Substitutions in a minibinder against Pristionchus aralkylamine N-acetyltransferase

An arginine ringed by hydrophobic binder side chains is the most distinctive residue of this site on Pristionchus aralkylamine N-acetyltransferase. All structures and binding effects here are computed rather than measured.

Target: MDRVTPSFATDTDIPEIWDFMSGDFLENESLNGALQMKKEESRVLFFYLIRKGVSSGTSVLLKNEKGTIVGLRLSSFLDRDGETESDENEENLQFSQKAETIDGLLSVLGEARWDRIPREVSRCFYILVISVHSAYTRRGLGKVLLEFGMDRVREAGATGILSEATALKSQALFAKHGYRILKEVKHADHVDKDGKRIFTCTDGTNCAQLVFRYIDKEID

Starting binder, 86 residues: GEELSREEIRREVLENFDIDNVLNRKHAMAILAVDDNEDDDTPDGRELDRLEAELQELSAAGDEAGYDRVYAEYQALLDRKLRKRR

A model of the two together, with the target as the first chain:
Amino acid sequence: MDRVTPSFATDTDIPEIWDFMSGDFLENESLNGALQMKKEESRVLFFYLIRKGVSSGTSVLLKNEKGTIVGLRLSSFLDRDGETESDENEENLQFSQKAETIDGLLSVLGEARWDRIPREVSRCFYILVISVHSAYTRRGLGKVLLEFGMDRVREAGATGILSEATALKSQALFAKHGYRILKEVKHADHVDKDGKRIFTCTDGTNCAQLVFRYIDKEID
Amino acid sequence: GEELSREEIRREVLENFDIDNVLNRKHAMAILAVDDNEDDDTPDGRELDRLEAELQELSAAGDEAGYDRVYAEYQALLDRKLRKRR
């Protein structure tokens, strides 16, 4: 296997990030797989995530020797008092029905999230996407993605890290690195009004988790 | 419909996906996390791999009772492995 090098994402990387997300990521991510999401159905959601992640200056790409992206972390920040409550300012983005279905699950995880985060934490580093290409797994690259570039995150004033772990494998990665579960939604409990399950994953994943850790402090 | 060129993709993302879109902050702070576990060639690491494969088979077969039994075993092993790192 060739050498893999981490670097910060910039605007010039956007087309290649889209190639990664619409290819290997879309094919292998648990919720996308459960809904059989197609490339066109993902475009608005993924472009939004790419724009948000690249704009923060904290997103990281793993590239092989040919310069191909083989893993990434898209990330941003959340501030305790930084959200607005108004829904009257309608977004111009028109997510597909499948993207809205995924957002529905993540919204349940996100309800009252600041009540679950230690009160002294006013800014979290927020991991939007973390993924390693399926041909490059099992080489410790997830750890590299969790740890690279943290000086920038500290300089931005974040003291906690927050994410939604949607797959069995990401849940295991976070657990091994000291993240704790603030909230868990079992897929069996996430049903429509007729009691029918919304998500059934084939990769062994049975829940979604909101996970947290301090950047420089251990949780008892 | 034709595929967008690389420059059209870059421009589309930069120009039409404003990070100041307040509505998306509330509901579309979506996190899609896909993990890569380290290659762990210890007995515990090999057992975690075996249990993950079994969970996938049980999930595909719709065997909920089997899944729940193996999932409990998987979580116990993961918790034991985390404690050893402390």

That arginine, target R51, meets binder V13, L14, F17 and I19. Each round modifies the best design so far and is compared with it. Substituted residues always belong to the binder, and the residues they touch to the target.

1. I31->M and L32->S alter the binder's short strand, where both old residues graze target L128 and T166, and L32 also skirts F25 and I130. Scored together, the verdict is a predicted gain. M31 rests against I130, A165 and F174 and hydrogen-bonds through its backbone to T166, while S32 meets F25. A flexible side chain beside a small one may seat the strand better. Both carry forward.

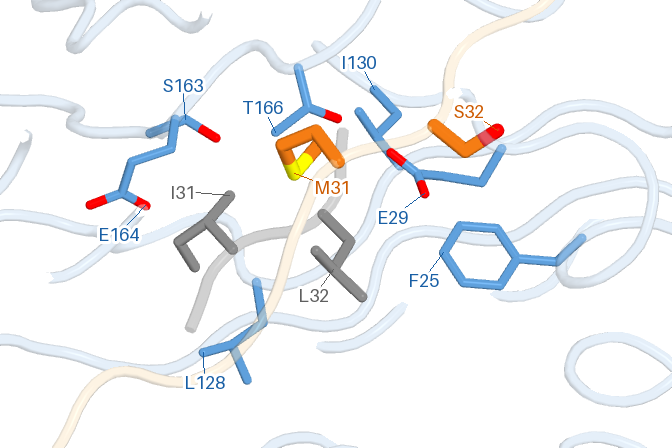
I31->M and L32->S near target F25, I130 and T166, with the old binder overlaid on the new pose (old side chains gray, new orange, target blue). Here and below, any dashes link polar atoms that lie close in one sampled model; the text counts only contacts that most of the models share.

2. M31->Y replaces that methionine against target I130, A165 and F174, and Q56->E changes a helix 3 residue touching D203 and G204. The pair is expected to leave binding about as it is. Y31 reaches F25, I102 and L106 and hydrogen-bonds to target N32, while E56 loses a bond to the D203 backbone. Gains and losses may cancel, and neither is kept.

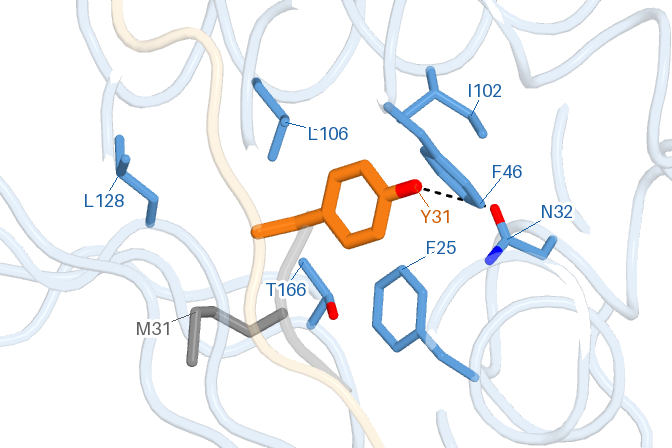
M31->Y among target F25, N32, I102 and L106.

3. D18->G and A28->Q change loop residues: D18 has no steady partner, and A28 brushes target L45 and L106. The variant gives predicted affinity parity. G18 grazes R51 and Q28 lies against target L78 and Y126, but these contacts bring no evident benefit. Both are set aside.

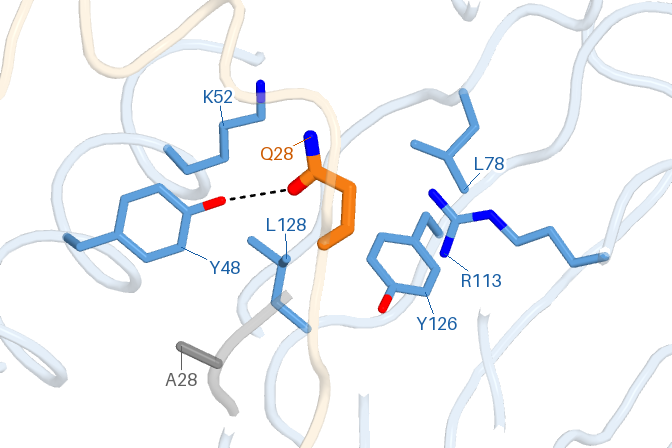
A28->Q near target L78 and Y126, with the old binder overlaid on the new pose.

4. A33->L enlarges a strand residue lightly touching target I130 and S131, while Y67->A removes a helix 4 ring from G204 and N206. The verdict is a predicted loss. L33 pairs its backbone with I130 and V132, but A67 gives up the hydrogen bond to G204. Either the missing ring or the bulkier strand could be responsible, and both substitutions are dropped.

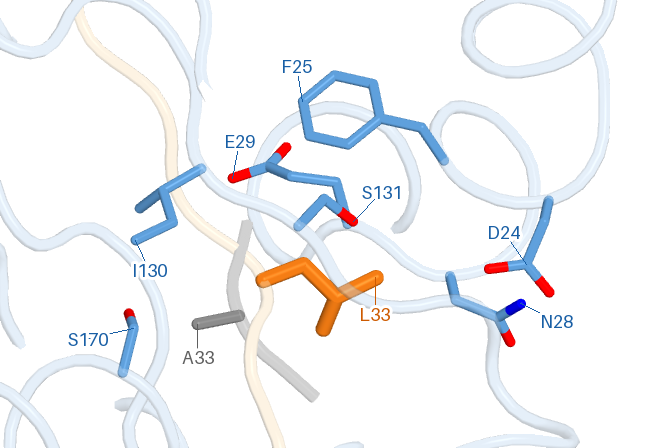
A33->L beside target N28, I130 and S131.

5. H27->L and E38->D alter loop residues that skim target D103 and Y126, and G140, respectively. Binding is expected to stay much the same. L27 finds the aromatic Y48 and F95, D38 remains peripheral, and binder E52 leaves target L168. This looks like an even trade, and neither is retained.

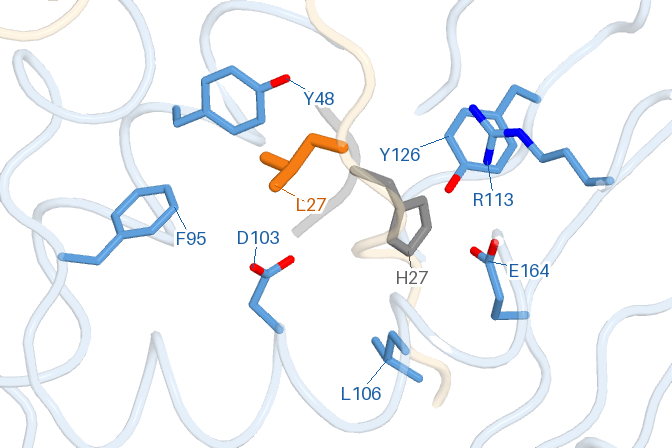
H27->L near target Y48, F95 and D103.

6. R10->L replaces a helix 1 arginine that touches target P15 and bonds to the D11 backbone; K81->M replaces a helix 4 lysine with no steady partner. The variant gives a predicted affinity gain. L10 covers I14 and P15, whereas M81 only grazes K176. Leucine plausibly suits that nonpolar patch, though its effect is not isolated. Both carry forward.

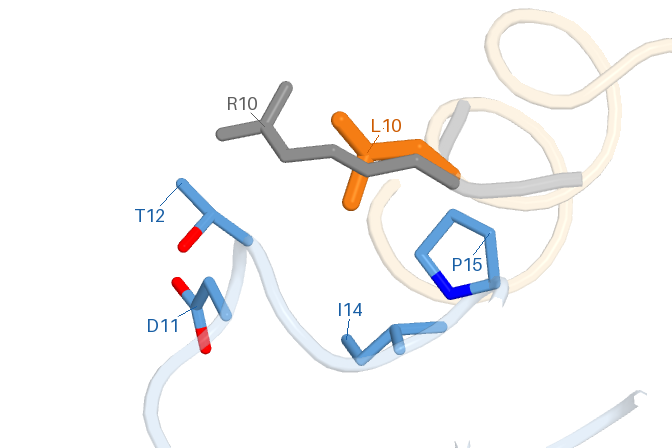
R10->L beside target D11, I14 and P15.

7. I19->N changes a helix 2 residue against target R51 and S55, and H27->T one now hydrogen-bonded to D103 and S107. The predicted verdict is neutral. N19 loses steady contact and T27 touches only lightly, while binder K26 gains a bond to target E90. The old contacts may be dispensable or compensated. Neither substitution is kept.

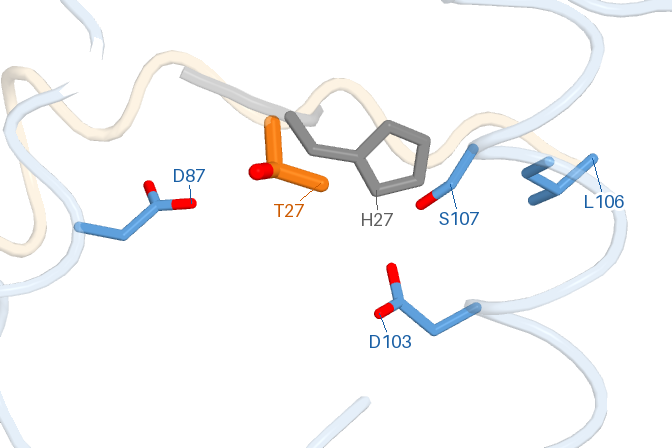
H27->T near target D103 and S107.

8. K26->Y and A30->K alter the loop before the strand, where K26 bonds through its backbone to target R113 and A30 nestles against Y126, L128 and E164. They are expected to weaken binding. Y26 reaches Y48, F95 and E100, but K30 merely brushes L128, and binder V22 leaves target K52. Lysine may be too long for alanine's niche, or tyrosine may displace the loop. Both are dropped.

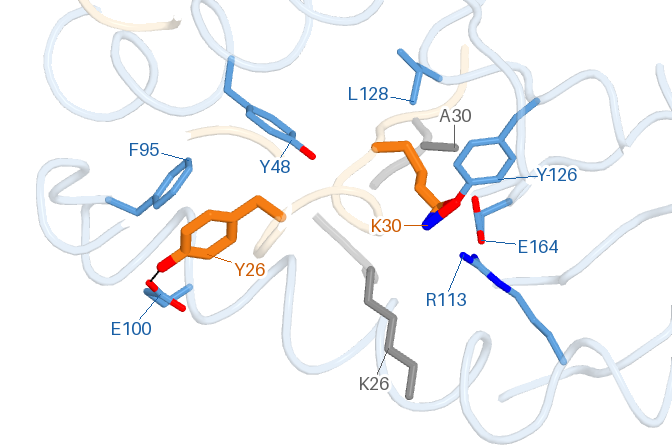
A30->K and K26->Y among target Y48, F95, Y126 and L128.

9. E3->I and D40->E change loop residues salt-bridged to target K39 and R138, respectively. Predicted affinity is at parity. E40 preserves its bridge while I3 has no steady partner, suggesting that the bridge near the binder's terminus matters little. The best design so far stands.

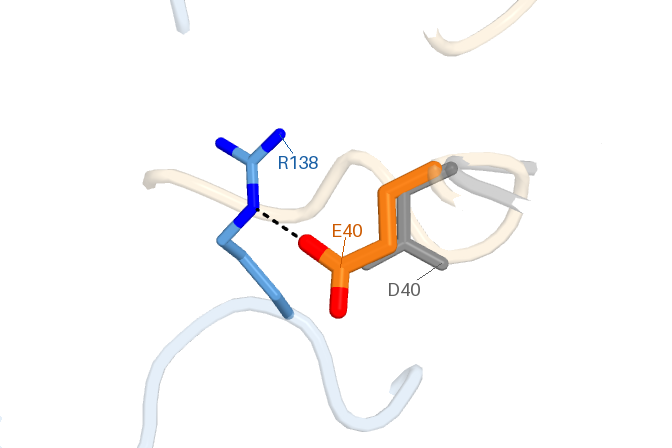
D40->E beside target R138.

10. D36->E lengthens a loop residue bonded to the target backbone from G140 to K143, and L55->M changes a helix 3 contact with L168. The computed verdict is neutral. E36 shifts its bonds to the backbone from R138 to G140, and M55 stays on L168. Similar chemistry probably does similar work, and neither is adopted.

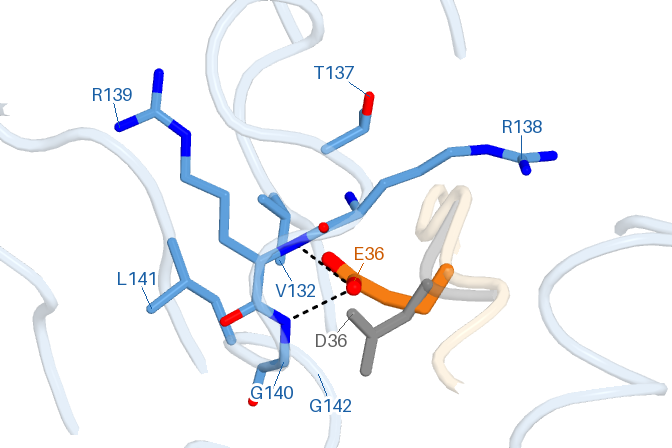
D36->E along target R138, R139, G140 and G142.

11. D40->A removes the carboxylate paired with target R138, and Y74->W enlarges a helix 4 ring lying on L168. They are expected to improve binding. W74 spans L168, Q171 and A172, while A40 hardly reaches R138. The broader ring may outweigh the lost salt bridge, although neither substitution is tested alone. Both carry forward.

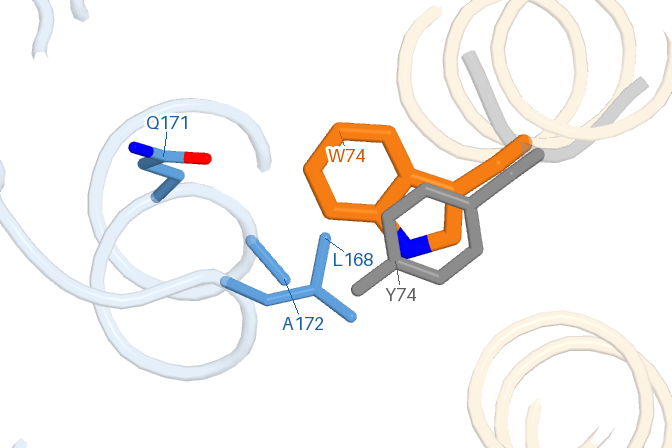
Y74->W against target L168, Q171 and A172.

12. N37->W changes a loop residue grazing target R138 and K176; Q56->T shortens one that bonds to the T202 backbone and touches D203 and G204. The variant gives a predicted affinity loss. W37 finds only glancing contacts, T56 holds just D203, and binder E12 loses its salt bridge with target R43. Poorly buried bulk or shorter reach could explain it. Both are dropped.

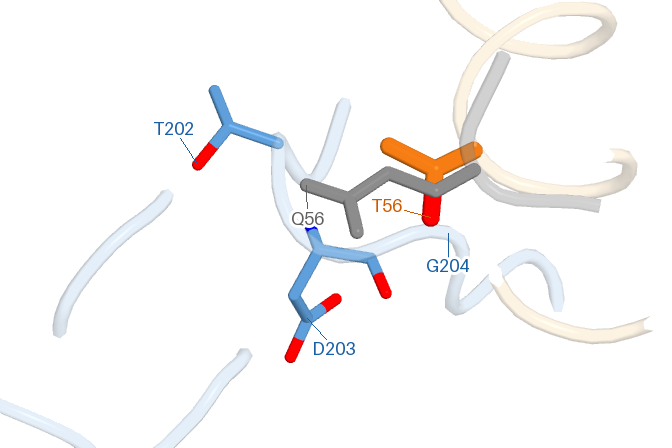
Q56->T beside target T202, D203 and G204.

13. S32->D replaces a serine now hydrogen-bonded to target T166 and S170, and Y67->T a tyrosine bonded to G204 and N206. Scored together, the predicted verdict is neutral. D32 preserves serine's bonds and adds contact with I130, while T67 largely withdraws. Losing this tyrosine therefore need not be costly, though aspartate may compensate here. Neither is kept.

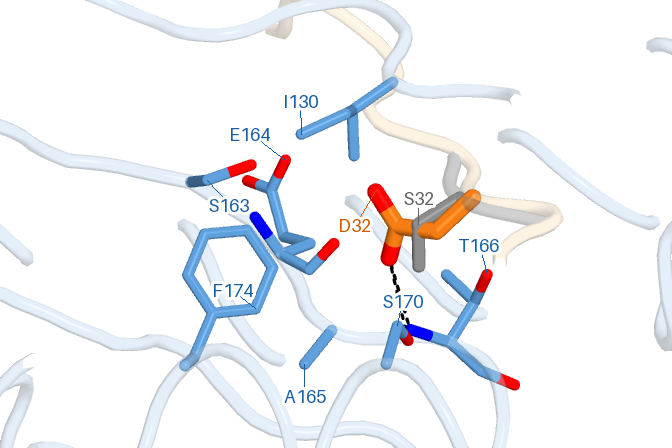
S32->D near target I130, T166 and S170.

14. M31->Y changes a residue now against target F25, E29 and I102 and backbone-paired with L128 and I130; S32->L removes the serine bonded to T166 and S170. Binding is expected to weaken. Y31 keeps the packing but loses the L128 pairing, and L32 meets I130 and S170 without hydrogen bonds. Tyrosine's tolerance in round 2 points toward leucine as the cause, although the backgrounds differ. Both are dropped.

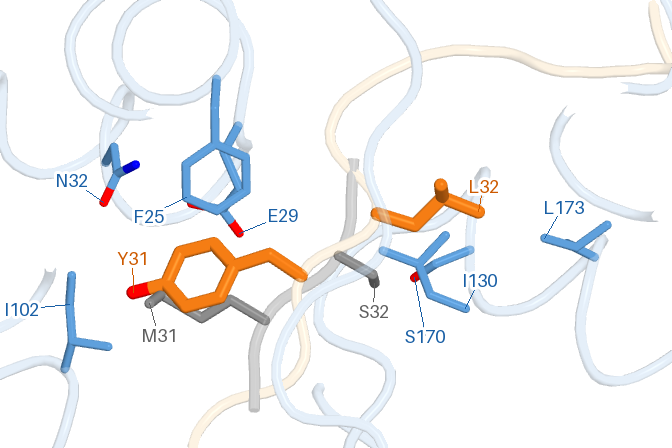
M31->Y and S32->L among target F25, I102, I130 and S170.

15. V22->W enlarges a helix 2 residue tucked against target Y48, R51 and K52, and L78->S shrinks a helix 4 residue covering A172, A175 and K176. The variant gives a large predicted affinity loss. W22 sits instead by E90 and L93, and S78 only skims A175. Giving up both hydrophobic contacts probably explains the drop, in unknown proportions. Neither is retained.

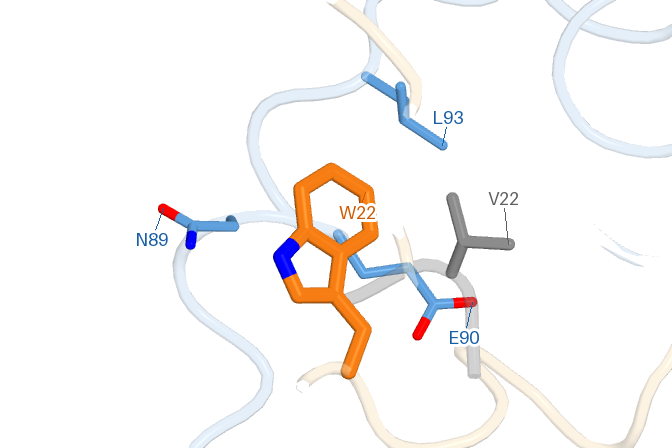
V22->W near target E90 and L93, with the old binder overlaid on the new pose.

16. L14->M changes a helix 1 contact with target I14 and R51, and D35->L replaces a loop residue held to R138 by a salt bridge and backbone pairing. The verdict is a predicted loss. M14 keeps R51 and meets D11, while L35 abandons R138 for N28 and S134. Losing the charge pair is a plausible cause, and both are dropped.

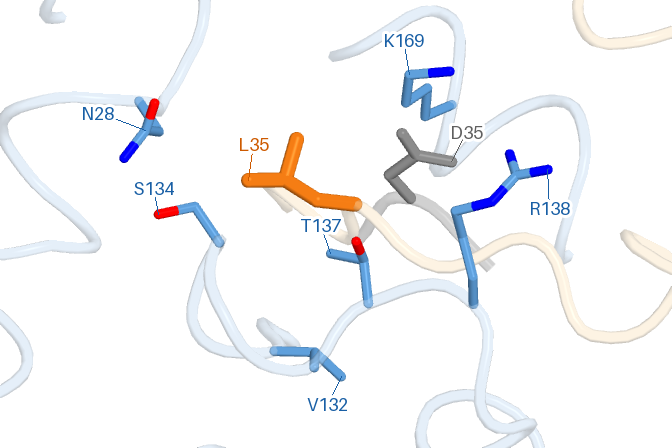
D35->L near target N28, S134, T137 and R138.

17. E3->R reverses a charge that now only brushes target K39, and Q56->M replaces the glutamine bonded to the T202 backbone. Binding is expected to stay about level. R3 has no steady partner, and M56 rests on D203 and G204 without that bond, suggesting that packing can suffice there. Neither is adopted.

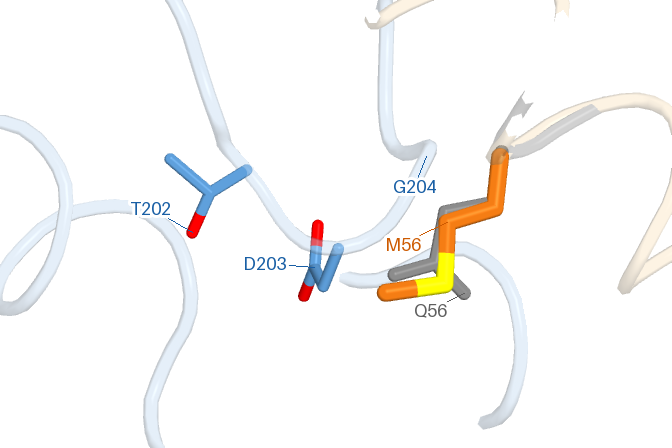
Q56->M beside target T202, D203 and G204.

The best design overall comes from round 11 and carries R10->L, I31->M, L32->S, D40->A, Y74->W and K81->M. Its predicted binding is far better than the start's, and its interface is modelled with confidence.

Final binder: GEELSREEILREVLENFDIDNVLNRKHAMAMSAVDDNEDADTPDGRELDRLEAELQELSAAGDEAGYDRVYAEWQALLDRMLRKRR

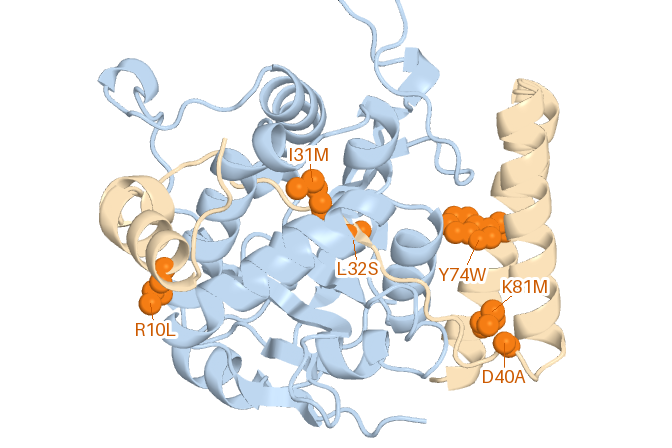
The final complex, with the target pale blue, the binder pale orange and side chains differing from the start as orange spheres.

The predictions favor a central binder strand paired with the target backbone at L128, I130 and V132, flanked by hydrophobic contacts. Because substitutions come in pairs, individual preferences remain inferences. In and beside the strand, the favored residues are alanine at binder 30 and 33, methionine at 31, and a small hydrogen-bonding residue at 32 for target T166 and S170. Just beyond, carboxylates at binder 35 and 36 suit target R138 and the loop backbone following it.

On one flank, the models favor nonpolar binder residues at 10, 13, 14 and 17 over target I14, P15, F47 and R51, with compact valine at binder 22. On the other, they favor tryptophan at binder 74 and leucine at 78 along the target helix from L168 to K176. Binder positions 3, 18 and 27 appear permissive. The combination most strongly disfavored is a bulky residue at binder 22 with a small polar one at 78; lysine at 30 and leucine at 32 or 35 also look best avoided.